The starting design was an 89-residue helical minibinder set against an acyl carrier protein from Planctomycetaceae, with its third and fourth helices lying on the target's strands and adjoining loops. All structures and effects on binding described here were computed by a predictive model, not measured.

Target sequence: MHKYRDASQRLTIEFFNIDAVLYQQITQIVVNQFQLQPVGEPVTGAEERFQDFQHLRKVIGLEWDFWSGYSVVAKTKSAEKLVRKIAALIEMHHS

Starting design: MLEGLIERITAALKSDDWDEKALLDELLDIADESARGDPPITSSDFREVAHAVLDRLEAEGTVPEERMNQLRSTFRQVMRLLLELEAAQ

This is the structural model for those sequences.
């Protein structure tokens, strides 16, 4: 996995080896484990998947694209610890 | 039009004064302007641009991997904006 801050200084953790077909399965596992609620509608393209979620005002993105694989993004500063916990769960399943 | 955009982005990334925040802002402006063009540039068009730019830079091997990761993340943010705009139509 790769950890960095994007141009907006949001903590981002990526799993390059996770294929598109696994996005929904992994997202469902994460949503169930952390009791996440969806924020808005999913956004889907030919090579992209985006959906935002929240737990106790901590907002995150669970995303996939062809170049980055599966991404976990802290959409609020307060969500950074949650993003790290989510990444640890994903790593246990697919690293 | 797409070739011109590919050249513009590639040239910017080879600059010594490249700033990821400034690049993101410029690409978001280009995406917004292009979405209003006639014909507008679609998310599919921008995806083609992104593939071409990344392939060219990877083949050259002159851009550090950290900058390549930042570029991919920037393209992802632009792609999300374009897809959201298209879904709102």
């Amino acid at each position: 996995m790769h950890k960095y801050r994007d141009a907006s200084q949001r903590l981002t953790i990526e799993f390059f080896n996770i294929d598109a077909v696994l996005y929904q399965q992994i997202t469902q596992i994460v949503v169930n484990q952390f009791q996440l609620q969806p924020v808005g509608e999913p956004v889907t393209g030919a090579e992209e998947r985006f959906q935002d979620f929240q737990h106790l005002r901590k907002v995150i993105g669970l995303e996939w694209d062809f170049w980055s694989g599966y991404s976990v993004v802290a959409k609020t500063k307060s969500a950074e610890k949650l993003v790290r916990k989510i990444a640890a769960l994903i790593e246990m399943h697919h690293s | 039009m797409l070739e011109g955009l590919i050249e513009r982005i590639t040239a910017a990334l080879k600059s010594d004064d490249w700033d990821e925040k400034a690049l993101l802002d410029e690409l978001l402006d280009i995406a917004d302007e292009s979405a209003r063009g006639d014909p507008p540039i679609t998310s599919s068009d921008f995806r083609e641009v992104a593939h071409a730019v990344l392939d060219r830079l990877e083949a050259e091997g002159t851009v550090p991997e950290e900058r390549m990761n930042q570029l991919r993340s920037t393209f992802r943010q632009v792609m999300r904006l374009l897809l959201e705009l298209e879904a709102a139509q």

From binder helix 4, Arg76 and Arg80 reached an acidic patch made of target Glu14, Asp52, Glu63 and Asp65. Binder Ala50, His51 and Leu54 on helix 3 joined Arg72 of helix 4 around the target's loop residue Trp67, while helix 2 touched target Ala7.

The first variant was Glu20Asp + Arg76Trp. Binder Glu20 had rested on target Ala7, and Arg76 had formed salt bridges with target Glu14, Glu63 and Asp65. Predicted affinity was far lower, and no reliable pose emerged. Losing the charge that faced the acidic patch was a likely cause, although the swaps were not separated.

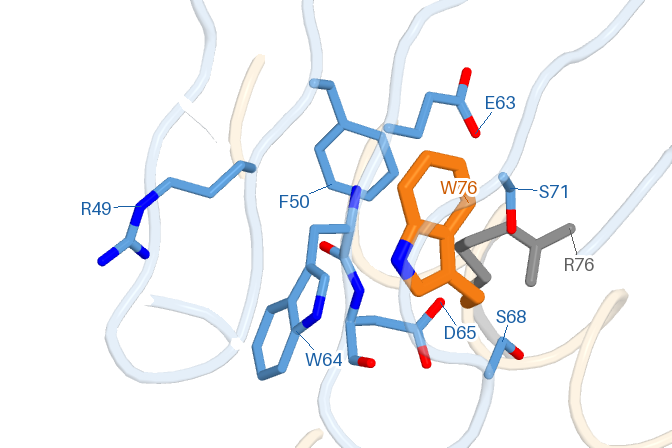
Arg76Trp is overlaid on the parent pose near target Phe50, Glu63 and Asp65, with the old side chain gray, the new one orange and target residues blue. Only one of the repeated predictions is pictured each time, with dashes for its possible hydrogen bonds; the description keeps to bonds found in a majority of the models.

Asp55Gly altered a helix 3 residue that had no lasting contact with the target. The variant ranked far lower and could not be placed with confidence. The contacts did not explain this, though glycine can destabilize a helix.

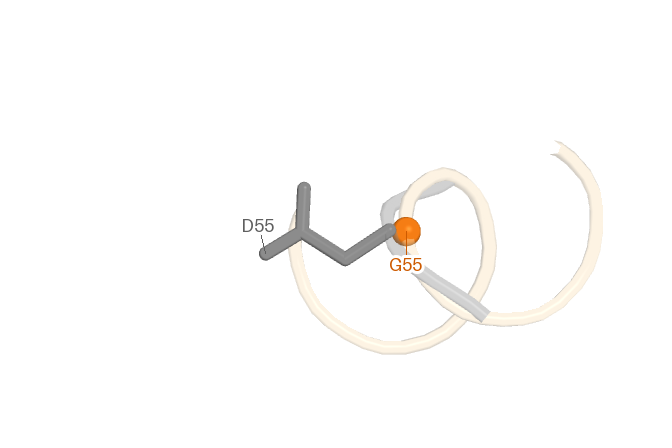
Asp55Gly is overlaid on the parent pose, with no target residue near enough to draw.

Glu20Gln neutralized the helix 2 side chain lying against target Ala7. Predicted binding was stronger, and this variant became the parent sequence, the basis for further swaps. Gln20 kept the contact, and binder Gln77 gained a hydrogen bond to target Ser8. Shedding a negative charge may have suited a site rich in acids.

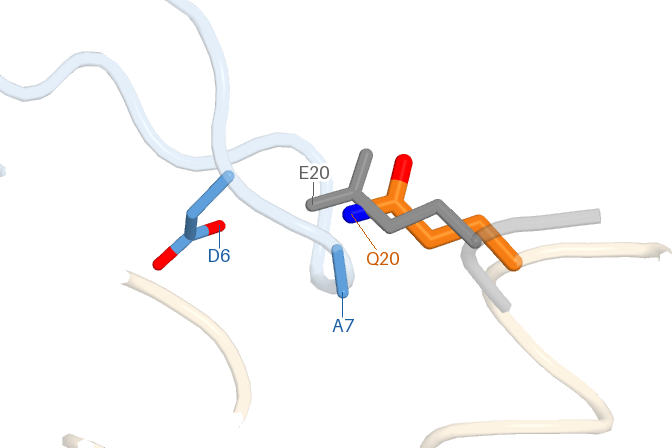
Glu20Gln is shown beside target Asp6 and Ala7.

Arg76Glu reversed the charge of the helix 4 residue that paired with target Glu14, Glu63 and Asp65, lay on Phe50 and hydrogen-bonded to Ser68. The swap was computed to be highly unfavorable, leaving no dependable pose. A carboxylate would probably be repelled here, and the result with tryptophan also fitted a need for arginine.

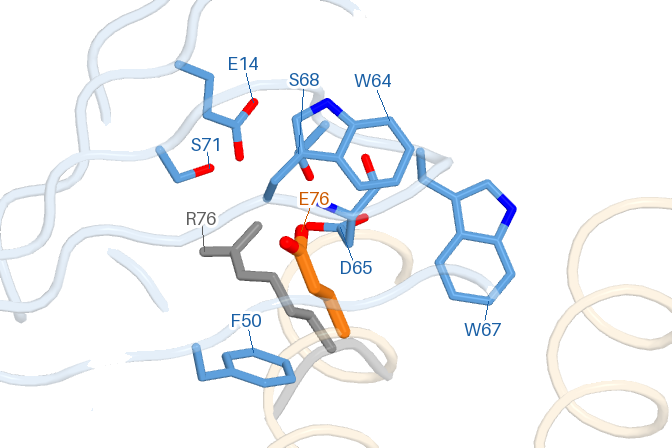
Arg76Glu is overlaid on the parent pose among target Glu14, Phe50, Asp65 and Ser68.

His51Tyr + Arg72Trp enlarged two binder residues that touched target Trp67, of which His51 also hydrogen-bonded to target Glu47. The pair was predicted to bind much more weakly, and its placement was uncertain. The larger rings may have crowded the loop, but either swap could have been responsible.

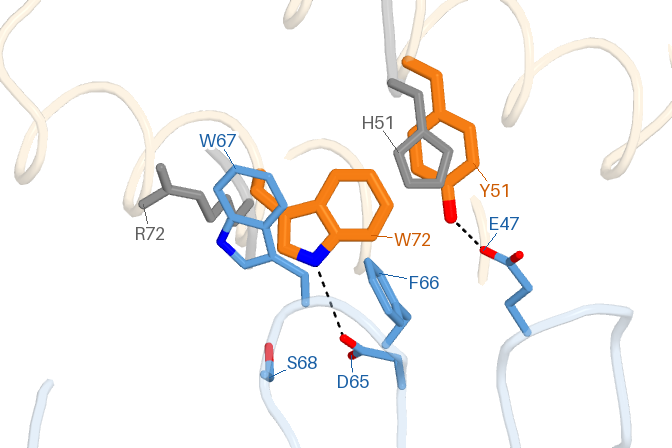
His51Tyr + Arg72Trp is shown with target Glu47, Phe66 and Trp67.

Asn69Gly removed a helix 4 side chain that leaned on target His2. It ranked higher and was carried forward. Gly69 made a backbone hydrogen bond to target Tyr4, binder Arg72 gained a salt bridge to target Glu14, and binder Gln20 bonded to the backbone of target Ala7. Some contacts lapsed, including a hydrogen bond from binder Ser73 to target Tyr4. Glycine plausibly let the helix settle closer to the strand.

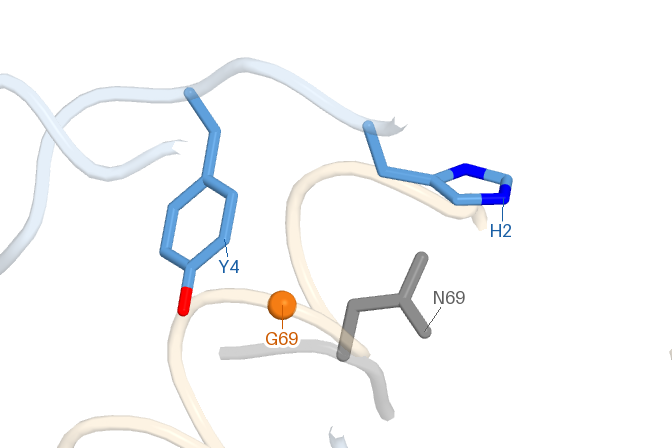
Asn69Gly is shown next to target His2 and Tyr4.

Arg80Ile replaced the helix 4 arginine that lay on target Phe50 and paired with Asp52 and Glu63, close to the like charge of target Lys75. Predicted affinity fell sharply, and no trustworthy pose remained. The salt bridges apparently outweighed any repulsion from the lysine.

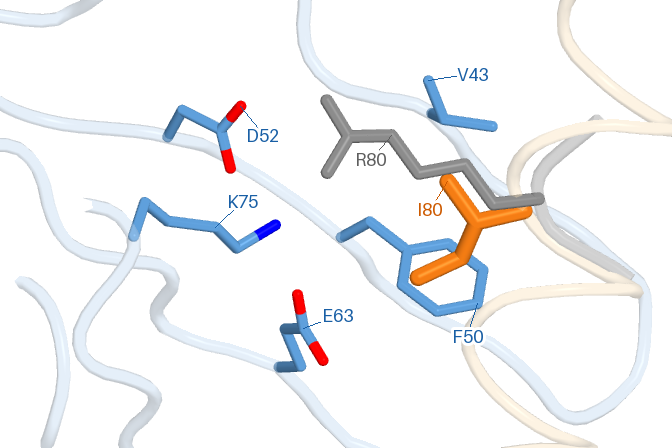
Arg80Ile is overlaid on the parent pose near target Phe50, Asp52, Glu63 and Lys75.

Leu13Ala + Asp55Gly trimmed a helix 1 residue with no steady target contact, together with binder Asp55, which by now rested on target Trp67. The variant was predicted to bind more tightly, and both swaps entered the parent sequence. Gly55 only grazed Trp67, while binder Lys21 came to touch target Ala7. Since Asp55Gly alone had ranked far lower, its effect seemed to depend on Leu13Ala or on the swaps adopted in between.

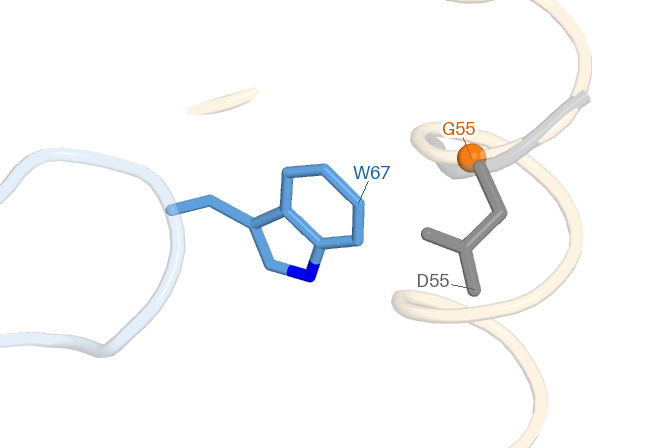
Asp55Gly is shown beside target Trp67.

Gln77Tyr + Met79Tyr put aromatic rings on helix 4, where Gln77 had brushed target Asp6 and Arg10 and Met79 had lain against target Glu48. Predicted binding was much weaker. Tyr77 found no steady partner, Tyr79 met target Trp67, and binder His51 lost its hydrogen bonds to target Glu47 and Trp67. Tyr79 may have disturbed the histidine's fit, though it was not tested alone.

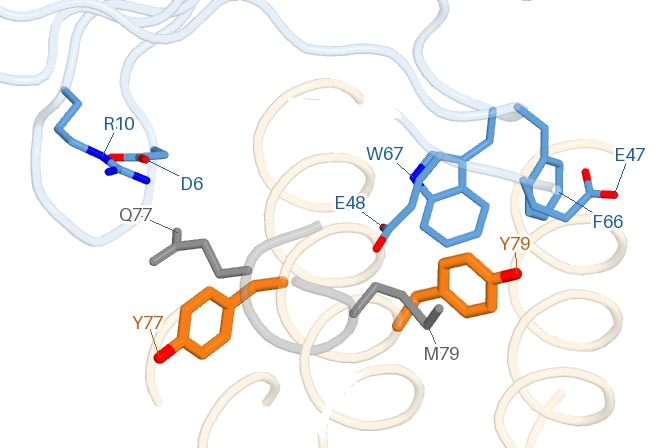
Gln77Tyr + Met79Tyr is shown with target Asp6, Arg10, Glu48 and Trp67.

Glu65Thr + Arg72Thr shortened two helix 4 residues. Glu65 had touched target His2, while Arg72 had paired with target Glu14 and lain along Phe16, Trp67 and Ser68. The variant ranked far lower, without a convincing pose. Threonine lacks arginine's reach and charge and is a poor helix former, any of which could have contributed.

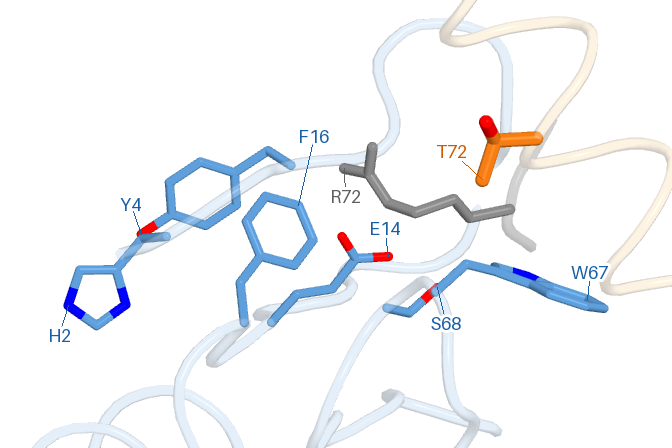
Arg72Thr is shown among target Glu14, Phe16, Trp67 and Ser68.

Asp32Glu + Glu33Arg changed neighboring helix 2 residues, neither in steady contact with the target. The pair was computed to be favorable and was kept. Both new residues stayed off the interface, but binder Gln20 gained hydrogen bonds to the backbone of target Arg5 and Asp6. The benefit was presumably indirect, perhaps from a steadier helix or a less negative binder.

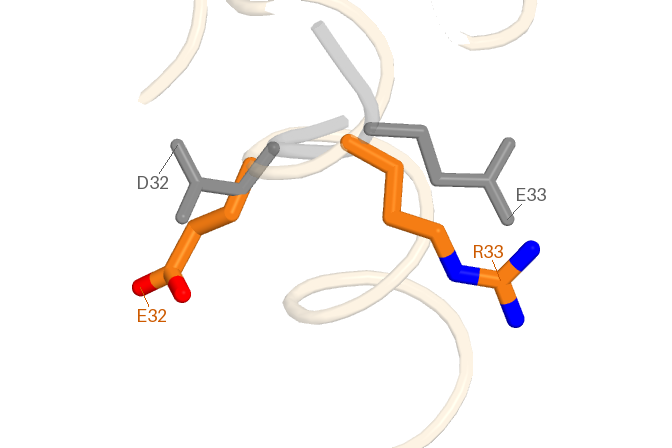
Asp32Glu + Glu33Arg is shown, with no target residue close enough to appear.

In Glu65Arg + Leu83Ile, both on helix 4, the old glutamate had skimmed target His2 and Phe16, and the leucine had covered target Val43, Gly45 and Glu48. Predicted affinity was essentially unchanged, so the parent sequence stood. Binder Arg65 and Arg72 hydrogen-bonded to target His2, while Ile83 no longer reached target Gly45. The effects may have been small or may have offset each other.

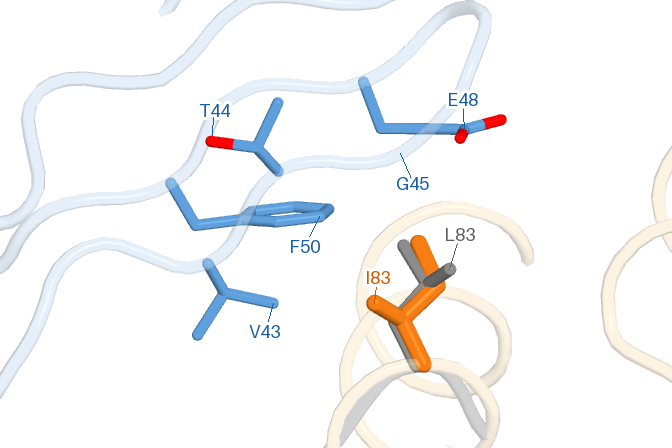
Leu83Ile is shown against target Val43, Gly45 and Glu48.

Glu65Arg + Arg72Asp repeated the swap near target His2 and reversed the binder charge paired with target Glu14. This variant was predicted to bind far more weakly. The binder took a different pose, with Arg65 lacking a steady contact and Asp72 just brushing target Trp67. Because Glu65Arg had been tolerated alongside Leu83Ile, losing Arg72 was the likelier cause.

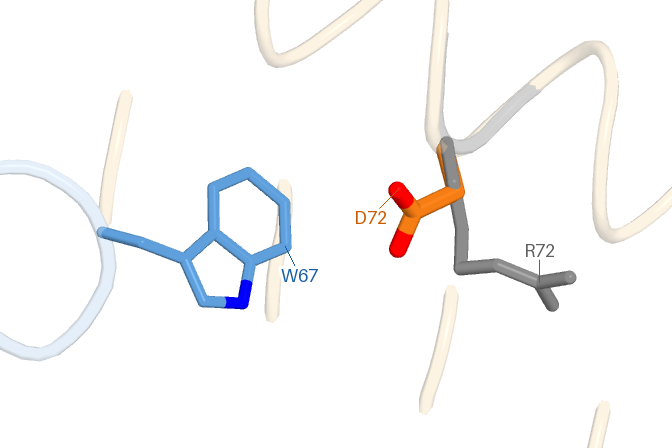
Arg72Asp is shown near target Trp67, with the parent binder overlaid on the new pose.

Leu54Phe enlarged a helix 3 side chain resting on target Trp67. It ranked lower. Phe54 kept that contact and binder Ala50 now met target Phe66 and Trp67, but binder Gln20 lost its bonds to target Arg5 and Asp6, and binder Leu24 left target Ala7. The rigid ring may have tilted helix 2 away from the target.

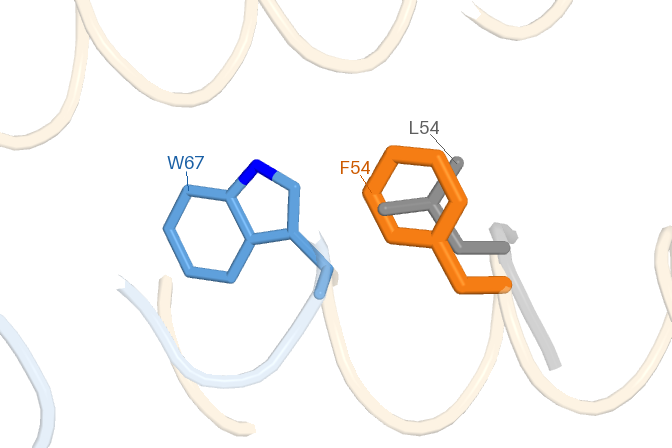
Leu54Phe is shown against target Trp67.

Gly69Val added a branched side chain where the binder backbone bonded to target Tyr4. Weaker binding was predicted. Val69 pressed on target His2 and Tyr4 without that hydrogen bond, and binder Gln20 again lost its hold on target Arg5 and Asp6. Like the original asparagine, valine probably obstructed a close approach.

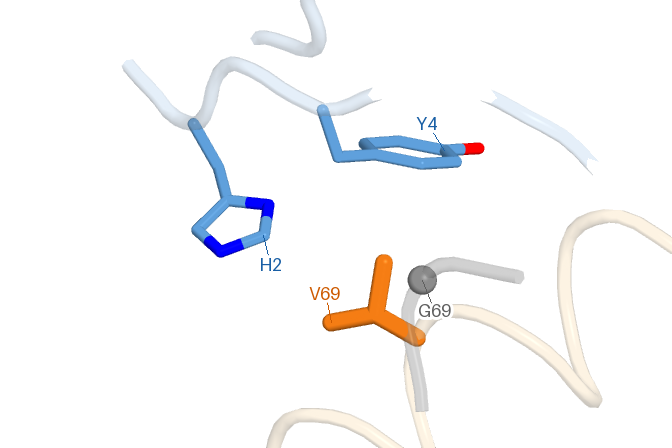
Gly69Val is shown beside target His2 and Tyr4.

His51Tyr + Arg80Glu replaced the binder histidine bonded to target Glu47 and Trp67 and the arginine paired with target Asp52 and Glu63. The combination was computed to be strongly unfavorable and gave no reliable pose. Placing an acid among acids was a plausible cause, leaving the tyrosine's share unresolved.

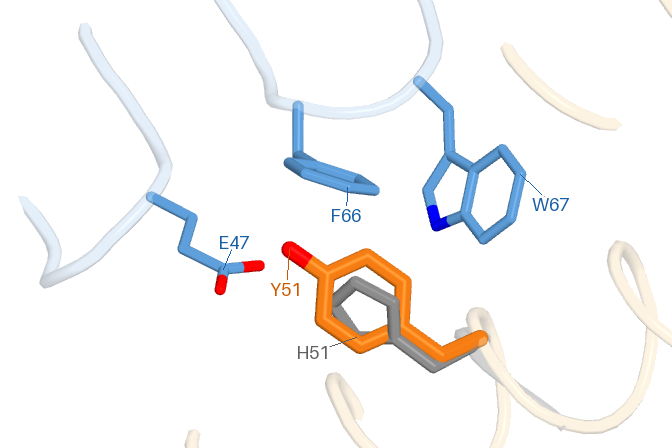
His51Tyr is overlaid on the parent pose near target Glu47, Phe66 and Trp67.

Leu54Met exchanged the binder leucine on target Trp67 for an unbranched side chain. It ranked about level with the parent sequence and was not adopted. Met54 still lay on the tryptophan, joined by binder Glu58. Flexible methionine could presumably adapt to a space that suited phenylalanine less well.

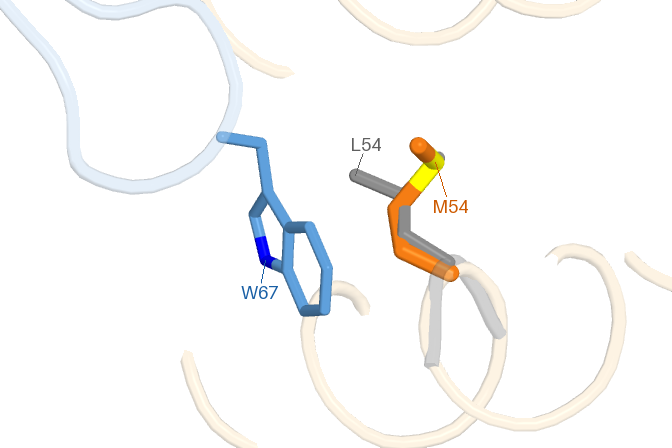
Leu54Met is shown next to target Trp67.

Gly69Tyr + Arg80Leu changed the helix 4 glycine bonded to target Tyr4 and the arginine bridging target Asp52 and Glu63. Predicted affinity was far lower, and the binder could not be confidently positioned. Crowding and lost salt bridges may both have mattered, as single swaps at these positions had suggested.

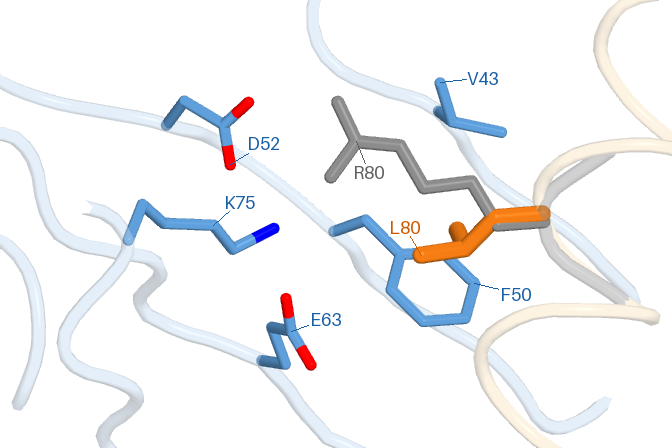
Arg80Leu is overlaid on the parent pose near target Phe50, Asp52 and Glu63.

The best design overall carried Leu13Ala + Glu20Gln + Asp32Glu + Glu33Arg + Asp55Gly + Asn69Gly. It ranked far higher than the start, with a confidently predicted interface.

Final design: MLEGLIERITAAAKSDDWDQKALLDELLDIAERSARGDPPITSSDFREVAHAVLGRLEAEGTVPEERMGQLRSTFRQVMRLLLELEAAQ

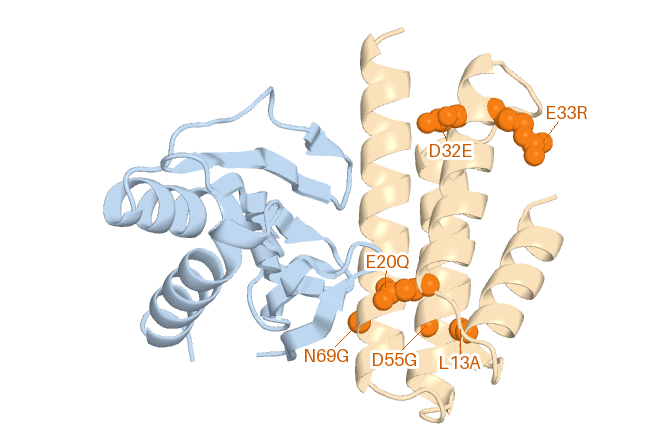
The final complex is shown with the target pale blue, the binder pale orange and side chains that differ from the start as orange spheres.

The predictions favored a binder that met the target's acidic patch with arginines along helix 4: Arg72 for target Glu14, Arg76 for target Glu14, Glu63 and Asp65, and Arg80 for target Asp52 and Glu63. Every variant lacking one ranked far lower, although Arg72 was never changed alone. Around target Trp67, they favored keeping the hydrogen-bonding binder His51, with leucine or methionine at position 54. Binder Met79 and Leu83 supplied packing near target Glu48.

Along the target's N-terminal stretch, the preferred binder residues were glycine at 69, against target Tyr4, and neutral glutamine at 20, which could bond to the target backbone. The predictions argued against acidic or hydrophobic replacements for the arginines, a side chain at binder position 69, and added aromatic bulk around target Trp67.